Nanobody mutations against a Cytophagales toxin

The target was a toxin from Cytophagales, or possibly one domain of it.

Target sequence: MHNYYISEKALEDLENIWEYTDKQWSRQQANLYLEIIFAAIELISEDPLKNKEYKKLKRKYRASRVKSHVIFYLLTETGIIEIIRILHKSMDLNDKFE

The site was a largely helical surface beside the toxin's N-terminal loop. It combined hydrophobic residues, including L11, L14, W18, L34 and F38, with the acidic E12, E15, E19 and E35. The binder was a 116-residue nanobody, numbered sequentially rather than by an antibody scheme.

Starting nanobody sequence: QVQLVESGGGLVQPGGRLRLSCAASGFPVRLATIQWYRQSPGTERELVAAINVLSGSTDYGDSVKGRFTISRDNAKTTVYLEMNSLKPEDTATYYCSARTGRRNYWGRGTQVTVSS

Folding the sequences together gives this model.
């Protein structure tokens, strides 16, 4: 049973990461990097309060770093997490969230 | 290069069964919703079944619910449509489609004919 949802925008982020990795390195590296990111998501779902709130934004997102990217998520009322964005660590975040 | 390859179609008698396969490559299948559509000459394309590959959540068209089952192989990039209790009105070209966050892809289709 999955204890998380991935938003449409986060799915687009994942597709962009895969395409970039595929183009710059290989198909095998792109697939591997996706698996690393999903493993990080699974770890978040097991202990969603472990990561600190990211306080620079309107909503109380939590953040977890995986390699060169940061996973931003919300904890829902039911205790299931929603993955909102997966952004490169160097990105300007001001207009990436609603 | 994205490919969706349908297989498993053919001729079968009423009441029979078939299993369709959709082999997907060239995109991150794990991120996709895979759909089966069908179309007969002179009709609009009809959604048959859908599966979100990541969550396993499924949906079915009313005309096939209870008779068809969509499933996936998470270790591989293949989605299956098990078709039971086939009727002549199930005769159509069946297409596999993949929707990702930004893109929608289509296979070339496989023919299913249900006839005595």

All structures and binding outcomes here were computed, not measured. Each candidate was built from and compared with the reference, the best design up to that point, which was initially the starting nanobody.

The first candidate combined L31Y in CDR1 with S55N in CDR2. The binder's L31 had rested against target L11, L14, E15, L34 and F38, while S55 had no lasting contact. Here the mutations sharply lowered predicted binding. No reliable pose emerged. Burying a tyrosine hydroxyl in a mostly hydrophobic patch may have been costly, though S55N could also have contributed.

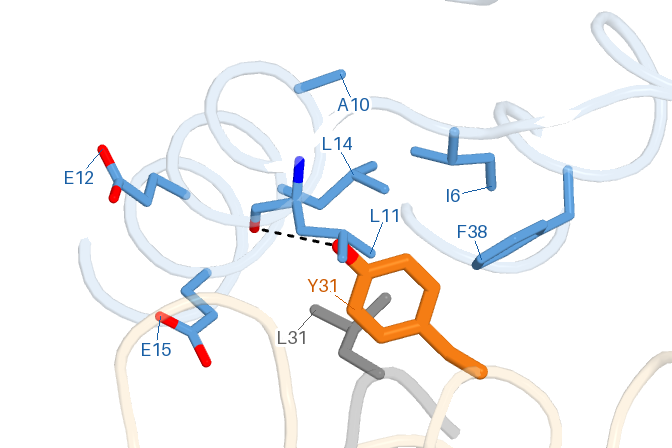
The L31Y mutation near target L11, L14, E15 and F38, with the old side chain gray, the new one orange and target residues blue. Only one of the repeated predictions is pictured each time, with dashes for its possible hydrogen bonds; only those that persist from model to model count as bonds in the text.

L31F came with L54H, which replaced a CDR2 leucine lying against target I6 and F38. This variant was predicted to associate less readily than the reference. Its placement was uncertain, so contacts could not explain the result, although histidine may have been a poor substitute for leucine on that nonpolar surface.

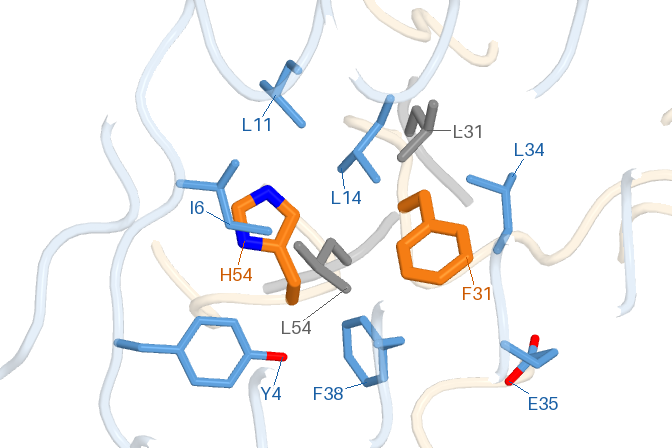
L31F and L54H near target I6, L11, L14, L34 and F38.

L54Y changed the same leucine and was paired with R102K in CDR3. R102 had touched target E12, hydrogen-bonded to N16 and, through the backbone, E15, and formed salt bridges with E15 and E19. For this variant, predicted affinity improved greatly, and it became the reference. Y54 kept the leucine's contacts, reached target Y4 and hydrogen-bonded to the backbone of I6. K102 gave up the E15 salt bridge but kept the other interactions and packed against N16. Tyrosine probably suited a spot where hydrophobic side chains bordered exposed backbone, but the two mutations could not be credited separately.

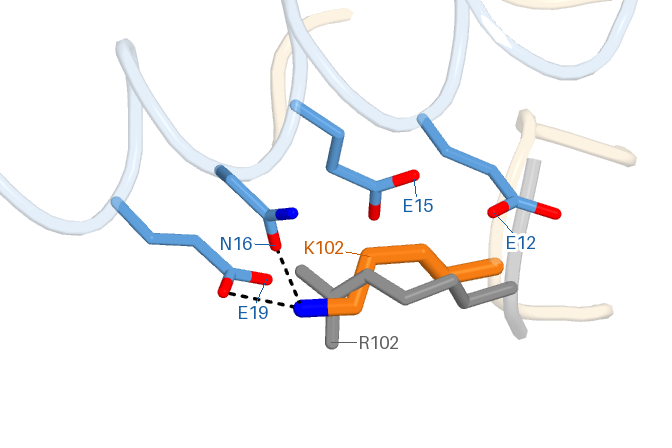
R102K beside target E12, E15, N16 and E19.

F27Y in CDR1 was combined with G101F in CDR3. The binder's F27 had only grazed target W18, and G101 had made a backbone hydrogen bond to E15. With both mutations, the binder was expected to bind much less readily. Y27 hydrogen-bonded to E15 and packed on it and W18, while F101 lay against E8 and E12 without the glycine's hydrogen bond. The bulky ring may have disturbed how CDR3 sat on the helix.

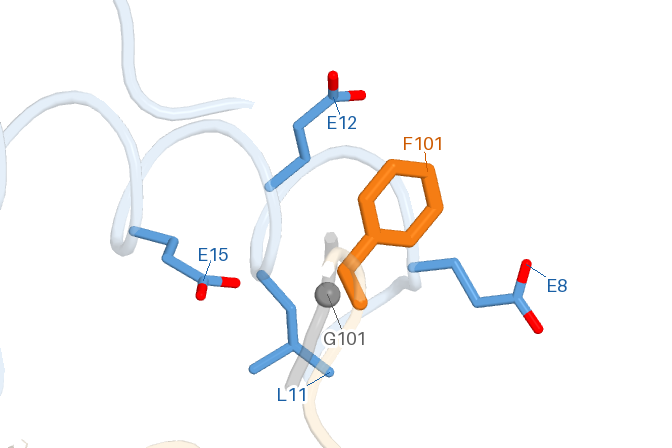
G101F near target E8, L11, E12 and E15.

Y54M and K102R replaced the tyrosine spanning target Y4, I6 and F38 and the lysine lying along E12, E15, N16 and E19. Here the pair greatly lowered modelled binding. M54 still touched I6 and F38 but lost Y4 and the hydrogen bond. R102 regained the E15 salt bridge while losing E12 and the backbone bond to E15. The extra salt bridge apparently did not offset these losses.

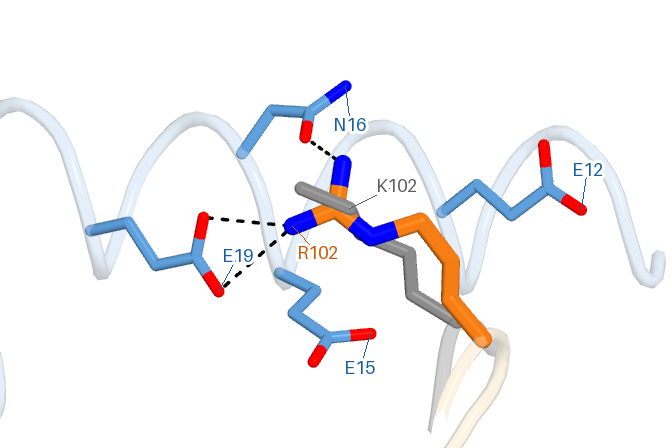
K102R beside target E12, E15, N16 and E19.

Y54E removed that tyrosine again, alongside G26D at a CDR1 glycine that had brushed target W18 and R27. The variant was predicted to associate far less readily than the reference. D26 formed a salt bridge with target R27, but E54 touched only F38, and the binder's R30 lost its salt bridge with E35. A carboxylate was probably a poor fit for a hydrophobic patch on an acidic face.

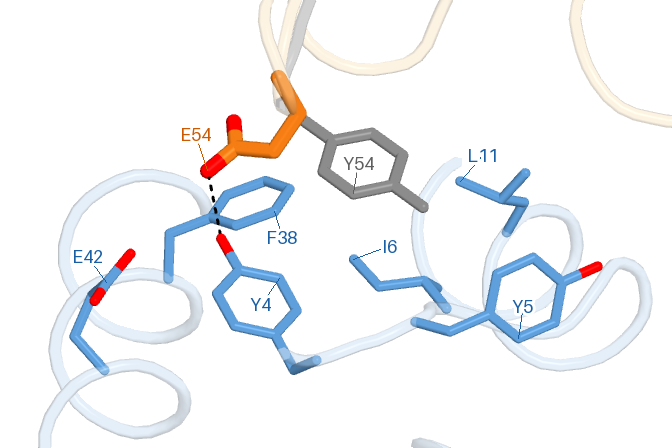
Y54E near target Y4, I6, L11, F38 and E42.

L31K and G101H changed the leucine seated among target L11, L14, L34 and F38 and the glycine bonded to E15. For this variant, computed affinity declined steeply, and no dependable pose was found. Burying a charge at position 31 or crowding the loop at 101 could each have been responsible.

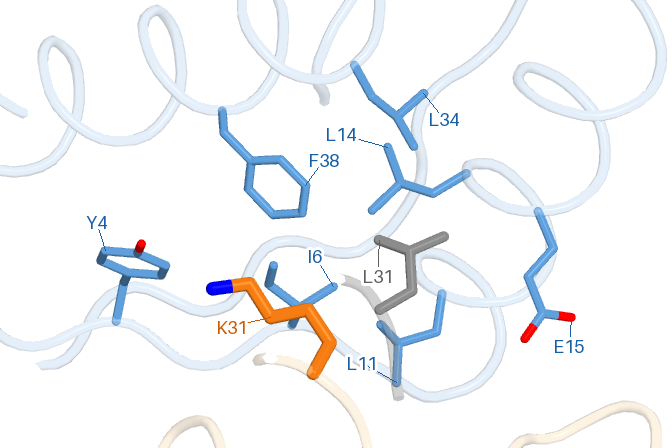
L31K near target L11, L14, E15, L34 and F38.

T100I was made alone, at a CDR3 threonine that had hydrogen-bonded to target E15. The binder was now predicted to bind much less readily. I100 made no steady contact, and K102 lost both its packing on E12 and its backbone bond to E15. Since isoleucine is also branched but lacks the hydroxyl, that small polar group probably helped seat the loop.

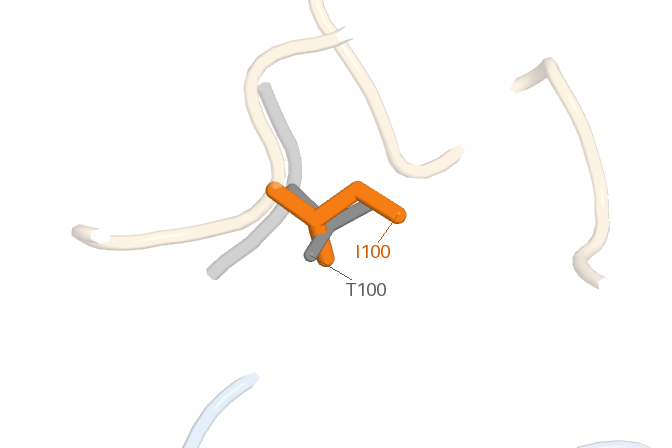
T100I, with the old binder laid onto the new pose and no target residue close enough to be drawn.

K102W, also alone, replaced the lysine that ran along target E12, E15 and N16 and paired with E19. Here the mutation severely lowered predicted binding, and the complex could not be modelled with confidence. A rigid, uncharged ring presumably could not stand in for a flexible cation among glutamates.

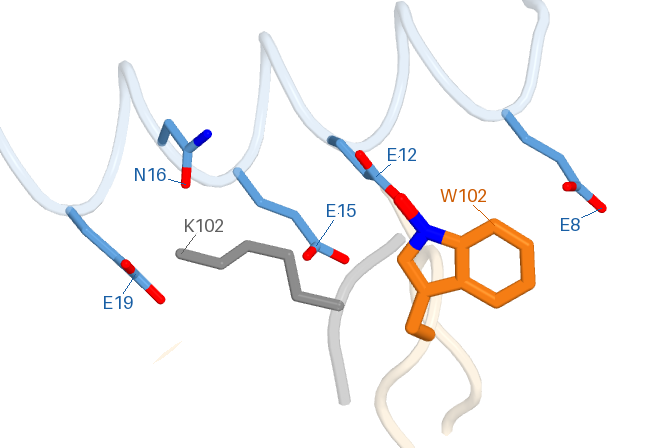
K102W near target E12, E15, N16 and E19.

V53M and S55Y changed CDR2 residues that had no steady target contact. The variant was predicted to associate more readily than the reference and took its place. M53 remained out of contact, whereas Y55 lay along target H2, Y4, Y5 and I6 and hydrogen-bonded to the I6 backbone. Y54 gave up that bond, instead touching L11 and F38 and making a backbone hydrogen bond with Y4. Wider coverage of the N-terminal loop was the likely benefit, although an indirect effect of M53 remained possible.

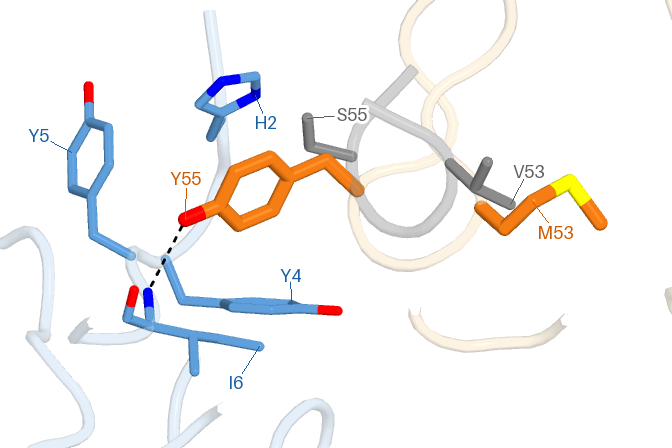
S55Y and V53M beside target H2, Y4, Y5 and I6.

F27L and Y54D replaced the phenylalanine grazing target W18 and the tyrosine now resting on L11 and F38. For this variant, predicted affinity declined. L27 stayed at the fringe of W18. D54 hydrogen-bonded to Y4 and touched Y4 and F38 but missed L11, while the binder's Y55 lost its packing on I6. The short, charged side chain probably covered the hydrophobic surface less well.

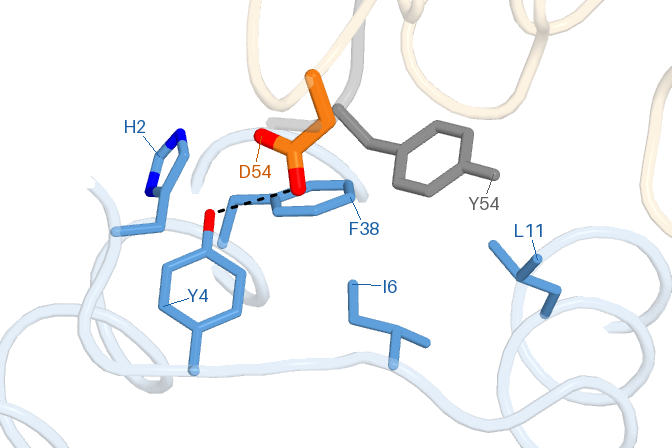
Y54D near target Y4, I6, L11 and F38.

L31F was paired with Y55G. In this reference L31 had touched target L14, E15, L34 and F38, and Y55 had covered the N-terminal loop. With these mutations, the binder was expected to bind far less readily. F31 kept all of the leucine's partners, but G55 only skimmed Y4. Losing the tyrosine was the likelier cause, even though Y54 picked up packing on Y4 and I6.

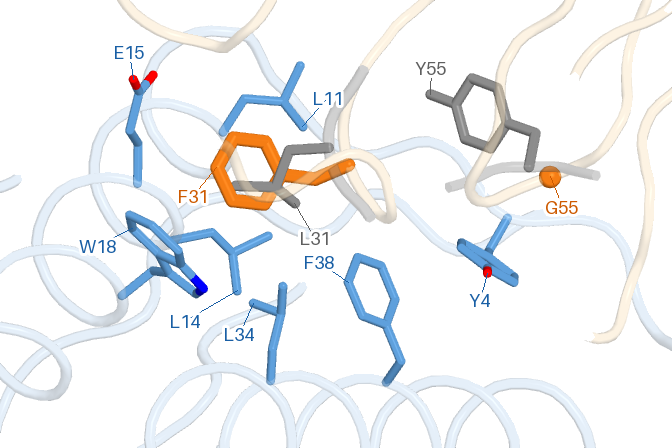
L31F and Y55G near target Y4, L14, E15, L34 and F38.

F27S and T100D altered residues that, in this reference, only lightly touched target W18 and E15, respectively. Here the mutations sharply lowered computed binding. The nanobody adopted a different pose, with S27 hydrogen-bonded to E15 and D100 against L11. Repulsion between the aspartate and E15, or loss of the phenylalanine's support for CDR1, may have driven the shift.

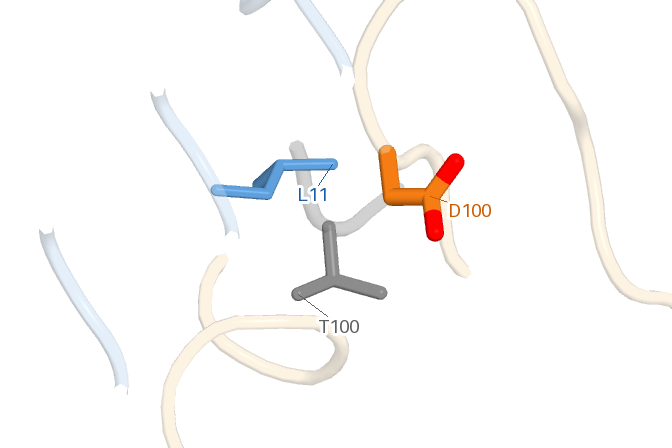
T100D near target L11, with the old binder laid onto the new pose.

R30N in CDR1 came with Y55I. R30 had packed on target E35 and F38 and formed a salt bridge with E35, while Y55 had stretched from H2 to I6. The variant was predicted to associate much less readily than the reference. N30 made only glancing contact with L34 and F38, and I55 engaged only H2. Both shorter side chains gave up interactions, so either could have accounted for the drop.

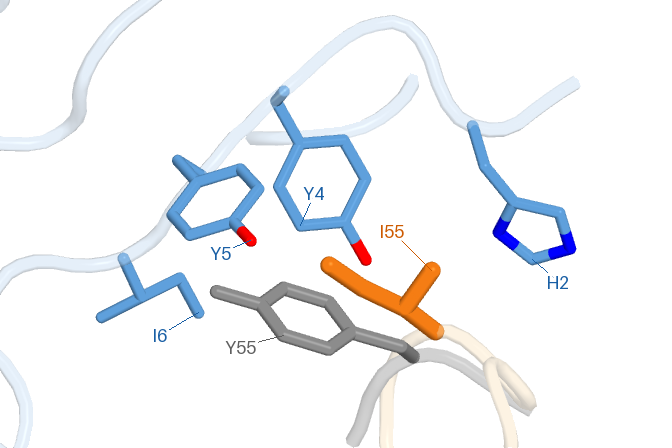
Y55I beside target H2, Y4, Y5 and I6.

L31I alone changed the leucine lying on target L14, E15, L34 and F38. For this variant, predicted affinity improved, and it became the reference. I31 kept those partners except L34. Elsewhere, the binder's P28 and T100 packed against E15 and K102 recovered its backbone bond to it, although Y55 lost its packing on I6. The different shape may have let CDR1 and CDR3 settle more closely around E15.

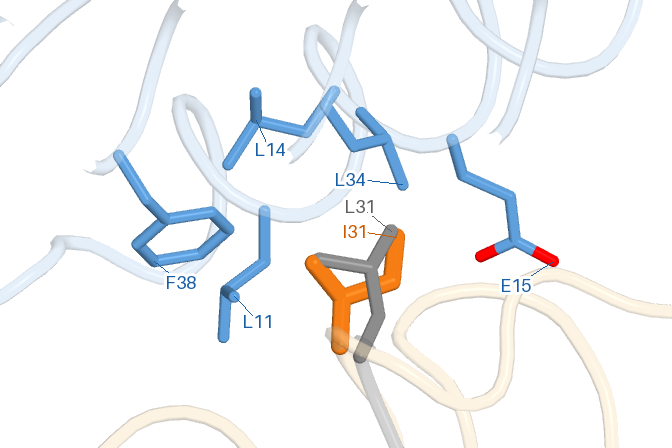
L31I near target L11, L14, E15, L34 and F38.

I31F then replaced the isoleucine resting on target L14, E15 and F38. The binder was predicted to bind about as readily as before, so I31 stayed. F31 reached I6, L11, L14, L34, F38 and I41, but neither it nor T100 packed on E15. Broader hydrophobic contact seemed to offset the looser fit there. The result also suggested that phenylalanine itself had not caused the earlier declines with L31F.

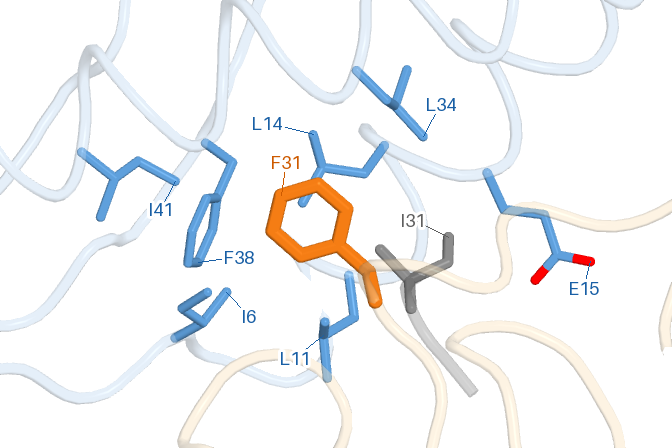
I31F among target I6, L11, L14, L34, F38 and I41.

R103V removed a CDR3 arginine that had formed a salt bridge with target E19. Here the mutation greatly lowered modelled binding and left no trustworthy pose. Valine could not supply that charge pairing, which probably helped hold CDR3 on the acidic helix.

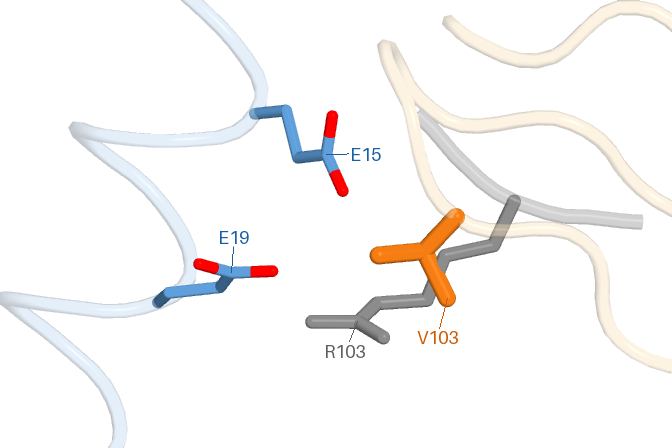
R103V near target E15 and E19.

I31A and Y55K replaced the isoleucine on target L14, E15 and F38 and the tyrosine along H2, Y4 and Y5. The variant was predicted to associate less readily than the reference. A31 reached only F38. K55 hydrogen-bonded to N3 and the backbone of Y4 but lost the tyrosine's packing and its bond to I6. The new polar contacts apparently did not make up for the reduced packing.

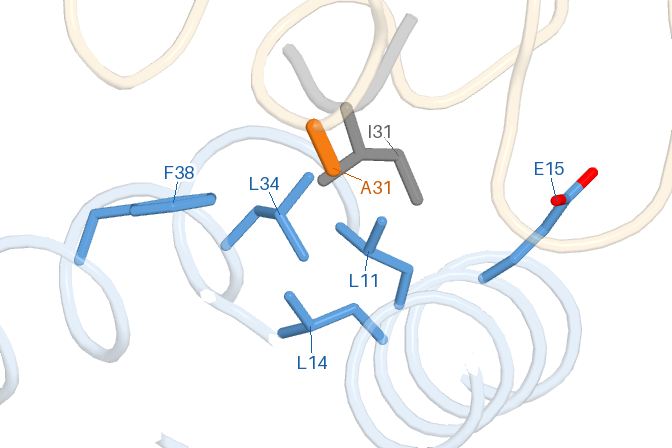
I31A near target L11, L14, E15, L34 and F38.

G26Y changed the glycine at the edge of target W18 and R27. For this variant, predicted affinity held roughly steady, and the reference was kept. Y26 packed against target R27, while P28 and T100 lost their packing on E15 and R103 lost its E19 salt bridge. The contacts did not readily explain why those losses cost so little.

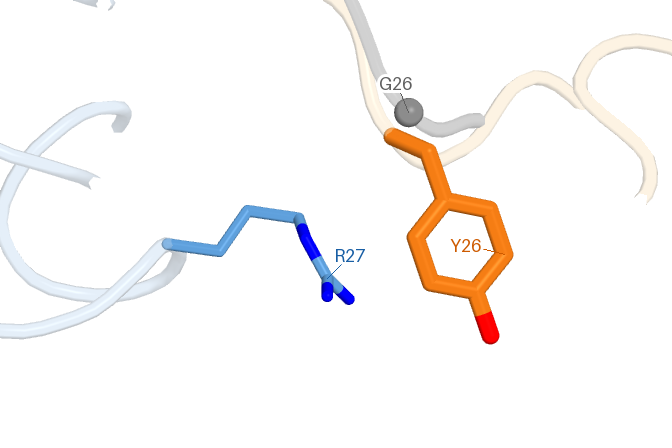
G26Y beside target R27.

The best design overall was the L31I candidate, which also carried V53M, L54Y, S55Y and R102K. It was predicted to bind far better than the starting nanobody, with a confidently modelled interface.

Final nanobody sequence: QVQLVESGGGLVQPGGRLRLSCAASGFPVRIATIQWYRQSPGTERELVAAINMYYGSTDYGDSVKGRFTISRDNAKTTVYLEMNSLKPEDTATYYCSARTGKRNYWGRGTQVTVSS

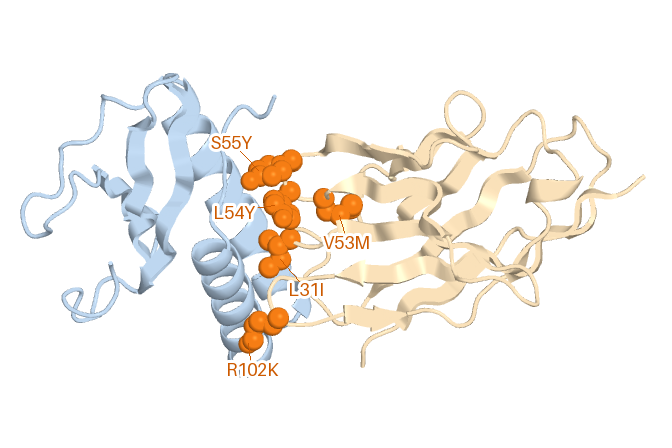
The final complex, with the target pale blue, the binder pale orange and side chains that differ from the start shown as orange spheres.

Against this toxin, the predictions favored a binder that engaged the acidic helix, the hydrophobic patch and the N-terminal loop together. On the helix, they favored a small hydroxyl at binder position 100 and glycine at 101, both hydrogen-bonded to target E15, followed by positive side chains at 102 and 103 reaching E19. Lysine at 102 appeared preferable to arginine, though that exchange was never tested alone. On the patch around target L14 and F38, they favored a hydrophobic residue at 31, with isoleucine ahead of leucine and phenylalanine about level with isoleucine. Nearby, the binder's P28 lay against W18 and R30 paired with E35. In CDR2, they favored tyrosines at 54 and 55, covering target L11, F38 and the loop while hydrogen-bonding along it.

The clearest things to avoid, each computed as a single mutation, were hydrophobic replacements at binder positions 100, 102 and 103. Paired mutations also argued, less firmly, against acids at 54 or 100, rings at 101, tyrosine, lysine or alanine at 31, and loss of R30 or Y55. New contacts from positions 26 and 27 brought no predicted gain in the candidates tried.